Target, a fumarylacetoacetase-like C-terminal domain-containing protein from Bdellovibrionota: MAIYCIGRNYVKHAHELGNEVPTSPLIFLKTENSLRGFAQSPLAFAEEVFHFEAELVLSIGQDLILGEEVTFKHIQGISLGIDLTRRQVQNELKAKGLPWTLSKSFVGSAILGKTYDFVSYSEQKNLTFRLKINGQERQRGDTQHMIFPFLTLCNYLNSFSTLKKGDLIYTGTPEGVGEIRRGDSFEMQLENETFEHGVL

Starting design, a 75-residue minibinder: MSLEEIEKELKEMIRIVIGMKFEVLDMLDELDKSGSDDEETRRMRRRLNEIMSILFDILEILYENYFKVKRRRNQ

This is the structural model for those sequences.
Amino acid sequence: MAIYCIGRNYVKHAHELGNEVPTSPLIFLKTENSLRGFAQSPLAFAEEVFHFEAELVLSIGQDLILGEEVTFKHIQGISLGIDLTRRQVQNELKAKGLPWTLSKSFVGSAILGKTYDFVSYSEQKNLTFRLKINGQERQRGDTQHMIFPFLTLCNYLNSFSTLKKGDLIYTGTPEGVGEIRRGDSFEMQLENETFEHGVL
Amino acid sequence: MSLEEIEKELKEMIRIVIGMKFEVLDMLDELDKSGSDDEETRRMRRRLNEIMSILFDILEILYENYFKVKRRRNQ
Repeated sequence: MAIYCIGRNYVKHAHELGNEVPTSPLIFLKTENSLRGFAQSPLAFAEEVFHFEAELVLSIGQDLILGEEVTFKHIQGISLGIDLTRRQVQNELKAKGLPWTLSKSFVGSAILGKTYDFVSYSEQKNLTFRLKINGQERQRGDTQHMIFPFLTLCNYLNSFSTLKKGDLIYTGTPEGVGEIRRGDSFEMQLENETFEHGVL
Repeated sequence: MSLEEIEKELKEMIRIVIGMKFEVLDMLDELDKSGSDDEETRRMRRRLNEIMSILFDILEILYENYFKVKRRRNQ
């Protein structure tokens, strides 16, 4: 199983980069042992502080052939997720032009909620989601604000790295990222549906 | 028109649509900051969201074609 993560996929963040148009999605990976559930306790690291990034997560429902056109029928599910980041490490890696692996791929860094059948959402014009930290809303996302929509991301990935059943795609985070500390509570909601909640 | 010229035009159209999406988002943010929730504000928000939906659909089509052209140029 691969966990693909998309960086800077919301319009407000891309505009801050000046006039340059993105030519392709910014992709990084998380290892499978990065996964944790919302209610699951994270493993203790020395760090007290991480950064949160609220994201919608797609799950791939079948193996694809390289370059095959991806359509909504290939997407089995959608989940709420949080892309935890060691920002200090990431900044050092960015400054040296190095891969982000140590900042993005660590135990508990891929928080994943319950998977909903994607067919329930596939005909909607947009999906909204929100994140609260300690009861305070910190992020609100809307898929219409994406630069690369769901199928654009999937087709891009499948053009050079064959998507397989069970693969996950963290589809990017809107503005409002920030710090989260061990002991903070977090809660996400997809549309007007049930909440996912946990403690870091 | 060559594949190179088509790619450049698609990239320019993408830039324009992203810029329009930013302008619409900026307008929605201004409505939210006003704190008003009267009928006129709700109607304006609905119109801006409708424009956003159109720009979203256009951008998806532009990127789909942009990546197809890029792949053909590399073959």

The site had two sides. Binder helix 1 lay mainly against target Val11, Lys12, His15 and the Val21–Thr23 loop, while helix 2 covered target Gln144–Pro149, Thr152 and Tyr156. All structures and binding effects described here were computed, and none was measured. Each variant was made from, and compared with, the best design so far, termed the reference.

## Variant 1: R15G/F56D/Y66L

Binder Arg15 had rested on target Val21, Phe56 on target Gln144 and Pro149, and Tyr66 on target Thr23. Put simply, the mutations were predicted to make the binder stick much less tightly. No reliable pose emerged. A charge in place of the Phe56 ring and a helix-weakening glycine were both plausible causes.

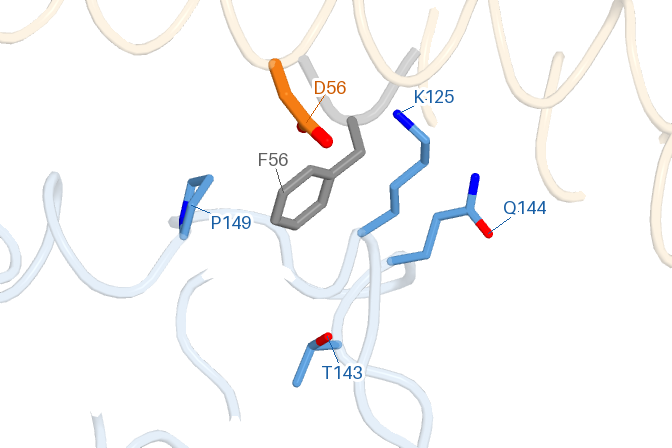
F56D near target Lys125, Thr143, Gln144 and Pro149, with the old side chain gray, the new one orange and target residues blue. These views use one predicted model apiece and draw its polar contacts as dashes; the text follows the consensus of the predictions, so the two can differ.

## Variant 2: F22Y/S53G

Binder Phe22 had contacted target Val11 and His15, and Ser53 had hydrogen-bonded to target Gln144. The pair outperformed the reference in predicted binding and was carried forward. Tyr22 kept the ring's contacts and added target Lys12, while Gly53 only grazed Gln144. The wider aromatic contact may have outweighed the lost bond, although neither mutation was tested alone.

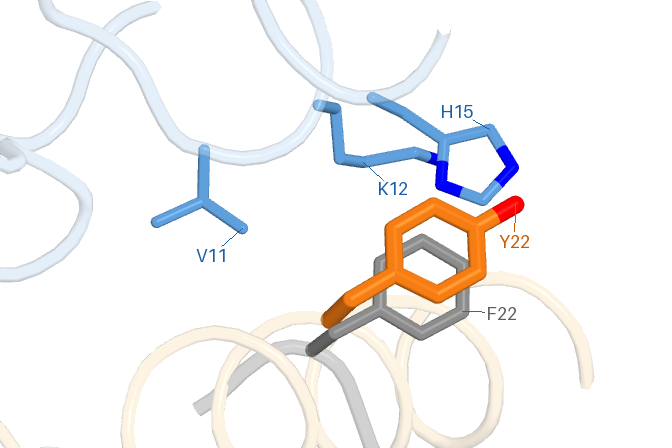
F22Y with target Val11, Lys12 and His15.

## Variant 3: K21M

Binder Lys21 had lain against target Val11 and hydrogen-bonded to the backbone of target Gln144 and Met146. The mutation made the modelled binder bind far worse. Met21 retained Val11, but the pose shifted. Methionine cannot donate side-chain hydrogen bonds, so this reference may have depended on the lysine to hold its position.

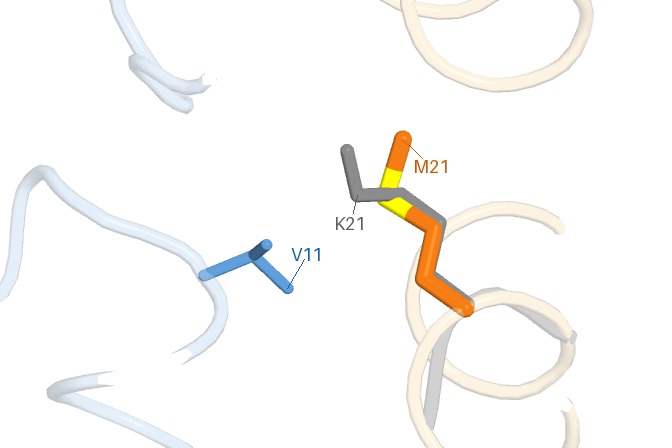
K21M beside target Val11, with the old binder superimposed on the new pose.

## Variant 4: Y63H/K70Q

Binder Tyr63 had hydrogen-bonded to the target Pro22 backbone and covered target Ile147 and Phe148, while Lys70 had brushed target Thr23. In predicted binding, the pair was a step backward. His63 bonded to the Ile147 backbone instead and added target Thr152, and Gln70 skimmed target Ser24. Binder Lys11 and Ile14 left target Val21. The smaller, more polar ring possibly suited this hydrophobic patch less well.

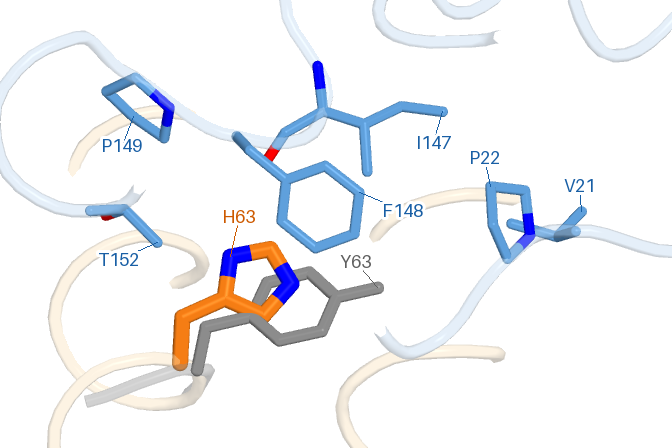
Y63H among target Pro22, Ile147, Phe148 and Thr152.

## Variant 5: K11A/K21I/Y63L

Binder Lys11 had touched target Val21. Lys21 and Tyr63 had bonded to the target backbone while covering target Val11 and Ile147/Phe148, respectively. The variant was predicted to hold the target less tightly. The pose moved, leaving Ala11 marginally on target Thr23, Ile21 on Val11 and Leu63 on Phe148. Losing the backbone bonds probably contributed.

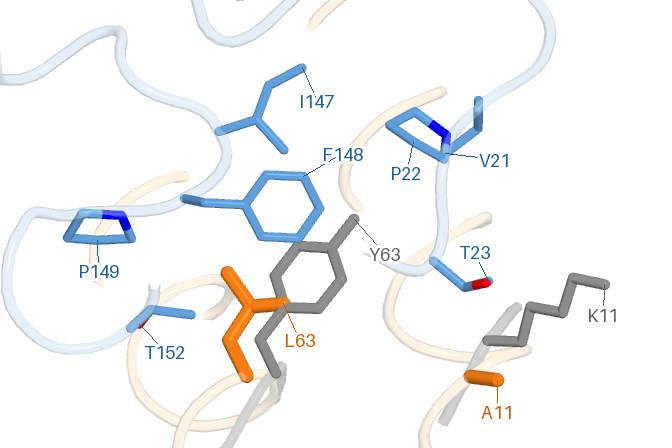
Y63L and K11A with target Val21, Pro22, Thr23, Ile147 and Phe148.

## Variant 6: Y63R

Binder Tyr63 had bridged target Pro22 and the Ile147–Phe148 patch. Arginine there fell far short of the reference in computed binding, and no dependable pose was found. A flexible, charged side chain was probably a poor substitute for a ring on this nonpolar surface.

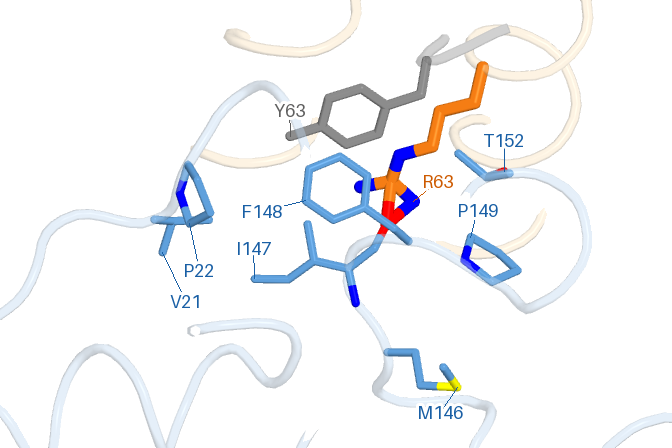
Y63R near target Pro22, Ile147, Phe148 and Thr152.

## Variant 7: L25A

Binder Leu25 had sat against target Val11, Lys12 and His145. The mutation made the modelled binder bind better and entered the reference. Ala25 scarcely reached Val11, but binder Ile18 gained target Ile147 and Met52 gained target Gln144. The hydrogen bond from binder Tyr63 moved from target Pro22 to the Ile147 backbone. Removing bulk apparently let the helices settle against the Gln144–Ile147 stretch.

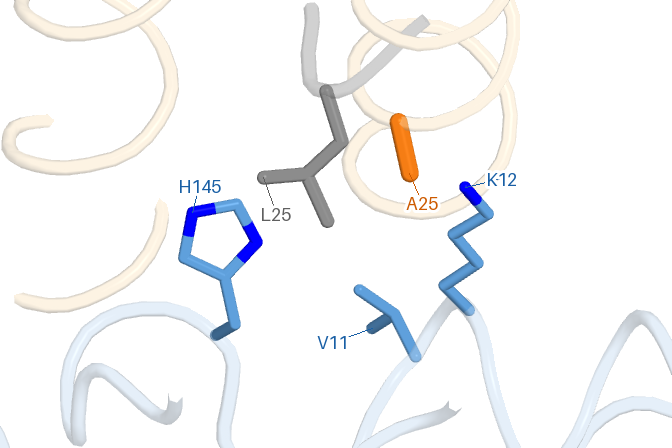
L25A facing target Val11, Lys12 and His145.

## Variant 8: K21F/D26N/L28R

Binder Lys21 had contacted target Val11 and the Gln144 backbone, while Asp26 and Leu28 had lightly touched target His15 and His145, respectively. In predicted binding, the set was a large step backward. Phe21 lay on Val11 and His145 without the hydrogen bond, Asn26 had no stable partner, and Arg28 remained peripheral. A rigid ring may have fitted the lysine's place poorly, but the effects were not separable.

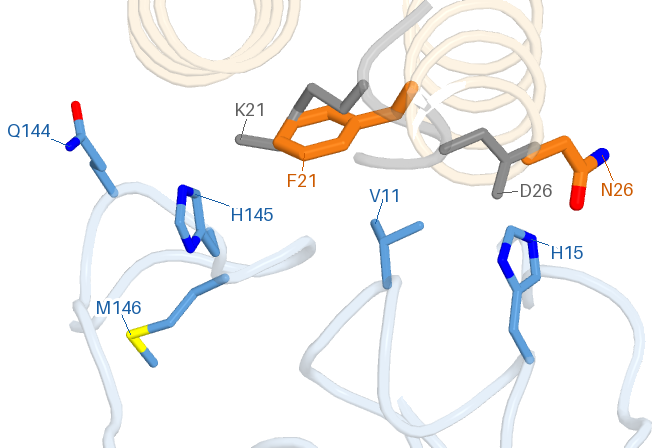
K21F and D26N with target Val11, His15, Gln144 and His145.

## Variant 9: L59Y

Binder Leu59 had rested on target Ile147. Tyrosine was predicted to loosen binding greatly. It lay on target Phe148, Pro149 and Thr152 instead, and binder Tyr63 lost both Phe148 and its bond to the Ile147 backbone. The new ring seemed to compete for the surface that Tyr63 used.

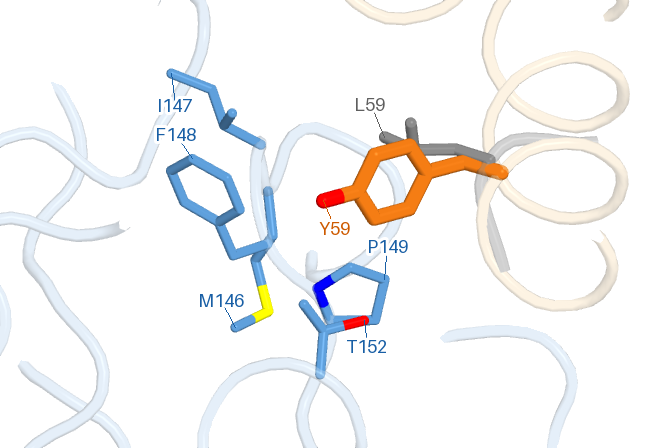
L59Y beside target Ile147, Phe148, Pro149 and Thr152.

## Variant 10: L59F

Binder Leu59, on target Ile147, was next replaced by a ring without a hydroxyl. This variant greatly underperformed the reference in predicted binding. Phe59 kept Ile147 and added target Phe148, Pro149 and Thr152, yet binder Tyr63 again lost its backbone bond. Bulk, rather than the hydroxyl, was therefore the likely problem.

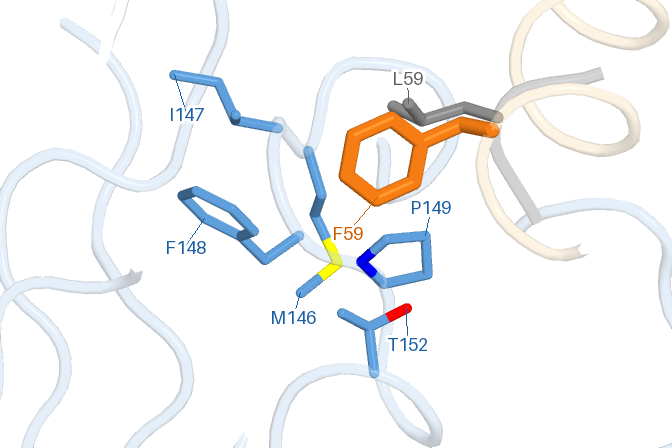
L59F with target Ile147, Phe148, Pro149 and Thr152.

## Variant 11: K21M/E23Q

Binder Lys21 had touched target Val11 and bonded to the Gln144 backbone, whereas Glu23 had no lasting target contact. The modelled binder bound about as well as before, and the reference was kept. Met21 held Val11, Gln23 stayed free, and binder Asp26 gained a hydrogen bond to target His15. That bond, E23Q or the L25A background may explain why K21M was tolerated here but not in variant 3.

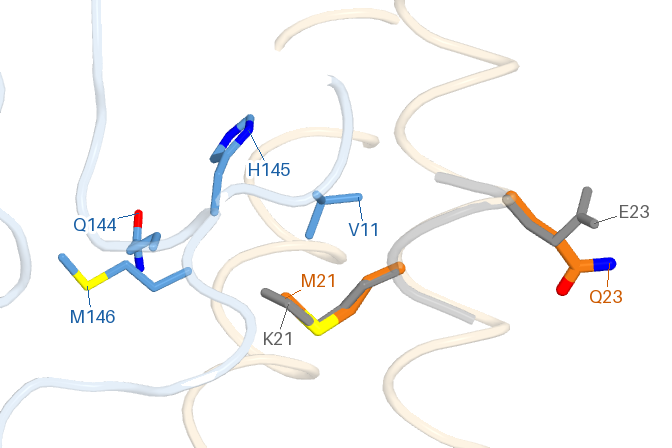
K21M and E23Q, shown with target Val11, Gln144, His145 and Met146.

## Variant 12: I18W/D26Y/Y63M

Binder Ile18 had spanned target Val21 and Ile147, and Asp26 had grazed target His15. Tyr63 had bonded to the target Ile147 backbone and covered Phe148, Pro149 and Thr152. Predicted binding took a large step backward, with no credible pose. Crowding by Trp18 or Tyr26, or loss of the ring at 63, could each have been responsible.

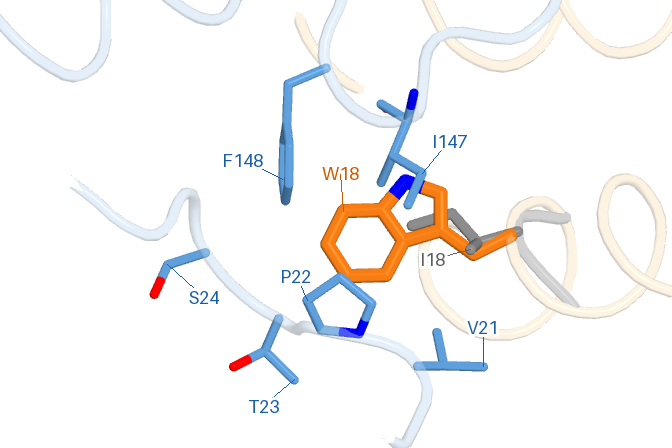
I18W near target Val21 and Ile147, with the variant superimposed on the earlier design's pose.

## Variant 13: Y63T

Binder Tyr63 had reached across target Ile147, Phe148, Pro149 and Thr152. Threonine was predicted to make the binder stick much less tightly. It touched Phe148 and hydrogen-bonded to Thr152, but lost the Ile147 backbone and Pro149. A new polar bond apparently could not replace the ring's reach and coverage.

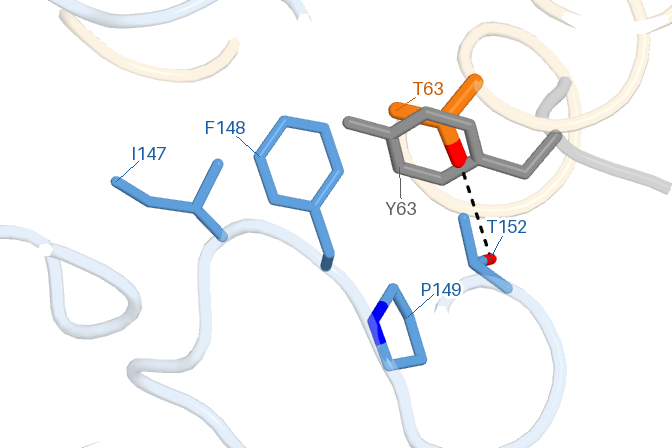
Y63T with target Ile147, Phe148, Pro149 and Thr152.

## Variant 14: Y22H/Y63V

Binder Tyr22 had contacted target Val11, His15 and Ile147, and Tyr63 had occupied the patch around target Phe148. The pair fell far below the reference in computed binding and gave no trustworthy pose. Shrinking an aromatic residue on each helix probably weakened both sides of the interface.

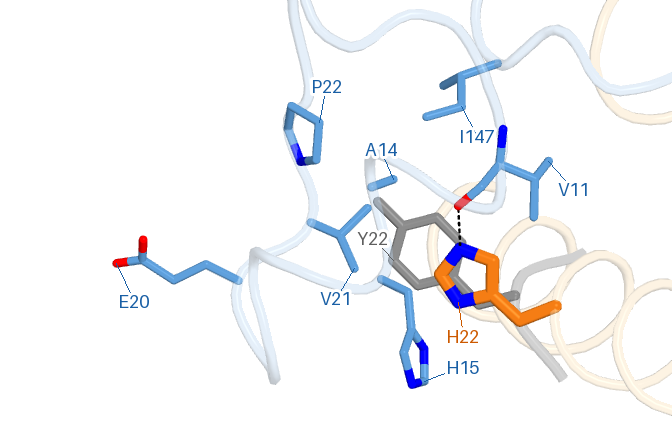
Y22H near target Val11, His15, Val21 and Ile147.

## Variant 15: K11M/N49D/Y63W

Binder Lys11 had lacked a stable contact, and Asn49 had skimmed target Gln144 and His145. Tyr63 had bonded to target Ile147 and covered Phe148, Pro149 and Thr152. The mutations made the modelled binder bind better and were all adopted. Met11 reached target Thr23, and the Asp49 backbone bonded to Gln144. Trp63 kept Phe148, Thr152 and the Ile147 backbone bond, consistent with an indole offering both a broad face and a donor. Binder Asp26 also bonded to target His15. No single mutation could be credited.

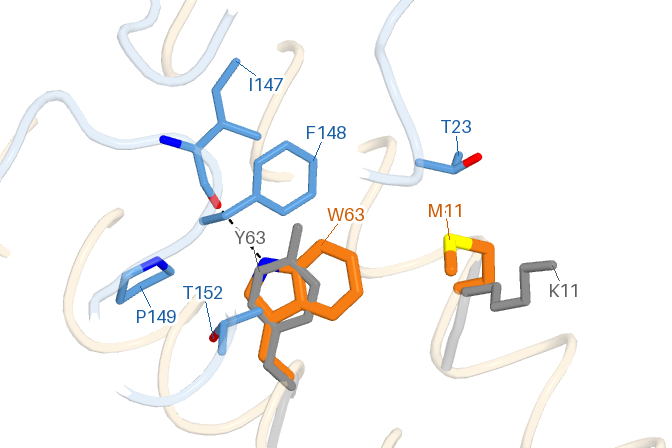
Y63W and K11M with target Thr23, Ile147, Phe148 and Thr152.

## Variant 16: Y22H/M52H

Binder Tyr22 had covered target Val11, His15 and Val21, and Met52 had lain on target Gln144 and His145. In predicted binding, the pair was a major setback. The pose shifted: His22 retained only Val11, and His52 hydrogen-bonded to Gln144 but left His145. The more polar histidines likely failed to replace the lost packing.

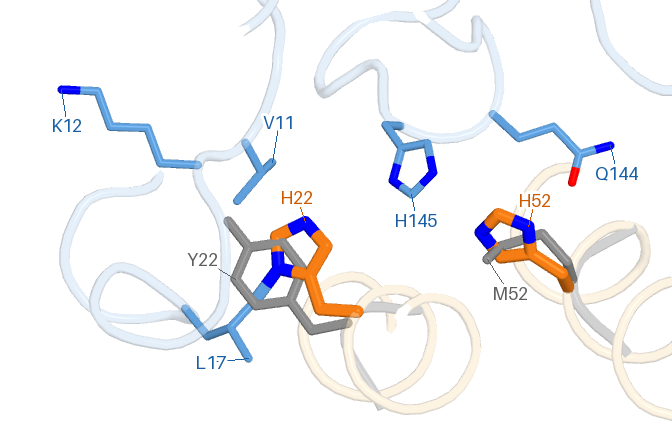
Y22H and M52H near target Val11, Gln144 and His145, with the old binder superimposed on the new pose.

## Variant 17: F56Y

Binder Phe56 had lain across target Thr143, Gln144 and Pro149. Tyrosine was predicted to bind about as tightly, and the reference was kept. The contacts were unchanged, suggesting that the ring did the work and the hydroxyl added little.

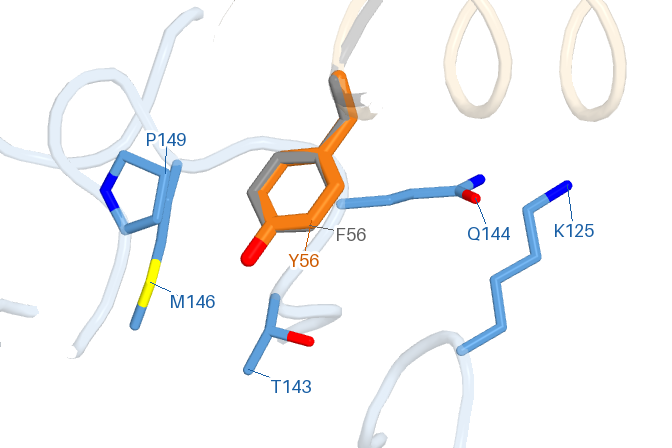
F56Y with target Lys125, Thr143, Gln144 and Pro149.

## Final design and target preferences

Variant 15 was the best overall, carrying K11M/F22Y/L25A/N49D/S53G/Y63W. It had a confidently modelled interface and was predicted to bind far better than the starting design.

Final sequence: MSLEEIEKELMEMIRIVIGMKYEVADMLDELDKSGSDDEETRRMRRRLDEIMGILFDILEILWENYFKVKRRRNQ

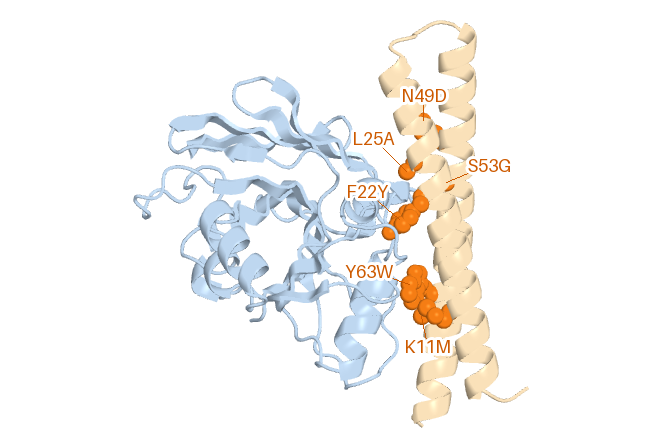
The final complex, with the target pale blue, the binder pale orange and side chains that differ from the start as orange spheres.

The predictions favored an aromatic anchor on each binder helix. Position 63 suited tryptophan or tyrosine, covering target Phe148 and Thr152 while donating a hydrogen bond to the Ile147 backbone. Position 22 suited tyrosine against target Val11 and His15. A further ring at 56, phenylalanine or tyrosine, covered target Gln144 and Pro149.

Between these rings, the models preferred modest bulk: alanine at binder position 25 and leucine at 59, with Ile18 and Met52 retained for packing. Lysine at 21, bonded to the target Gln144 backbone, was the safest choice, although methionine was tolerated in one context. Binder Asp29, Asp57 and Arg71 formed salt bridges with target Lys12, Lys125 and Glu69, respectively, but their value was untested.

The predictions argued against aromatic rings at binder position 59 and against small, aliphatic or charged residues at 63. Histidine at 22 and aspartate at 56 also appeared best avoided, although they were tried only alongside other mutations.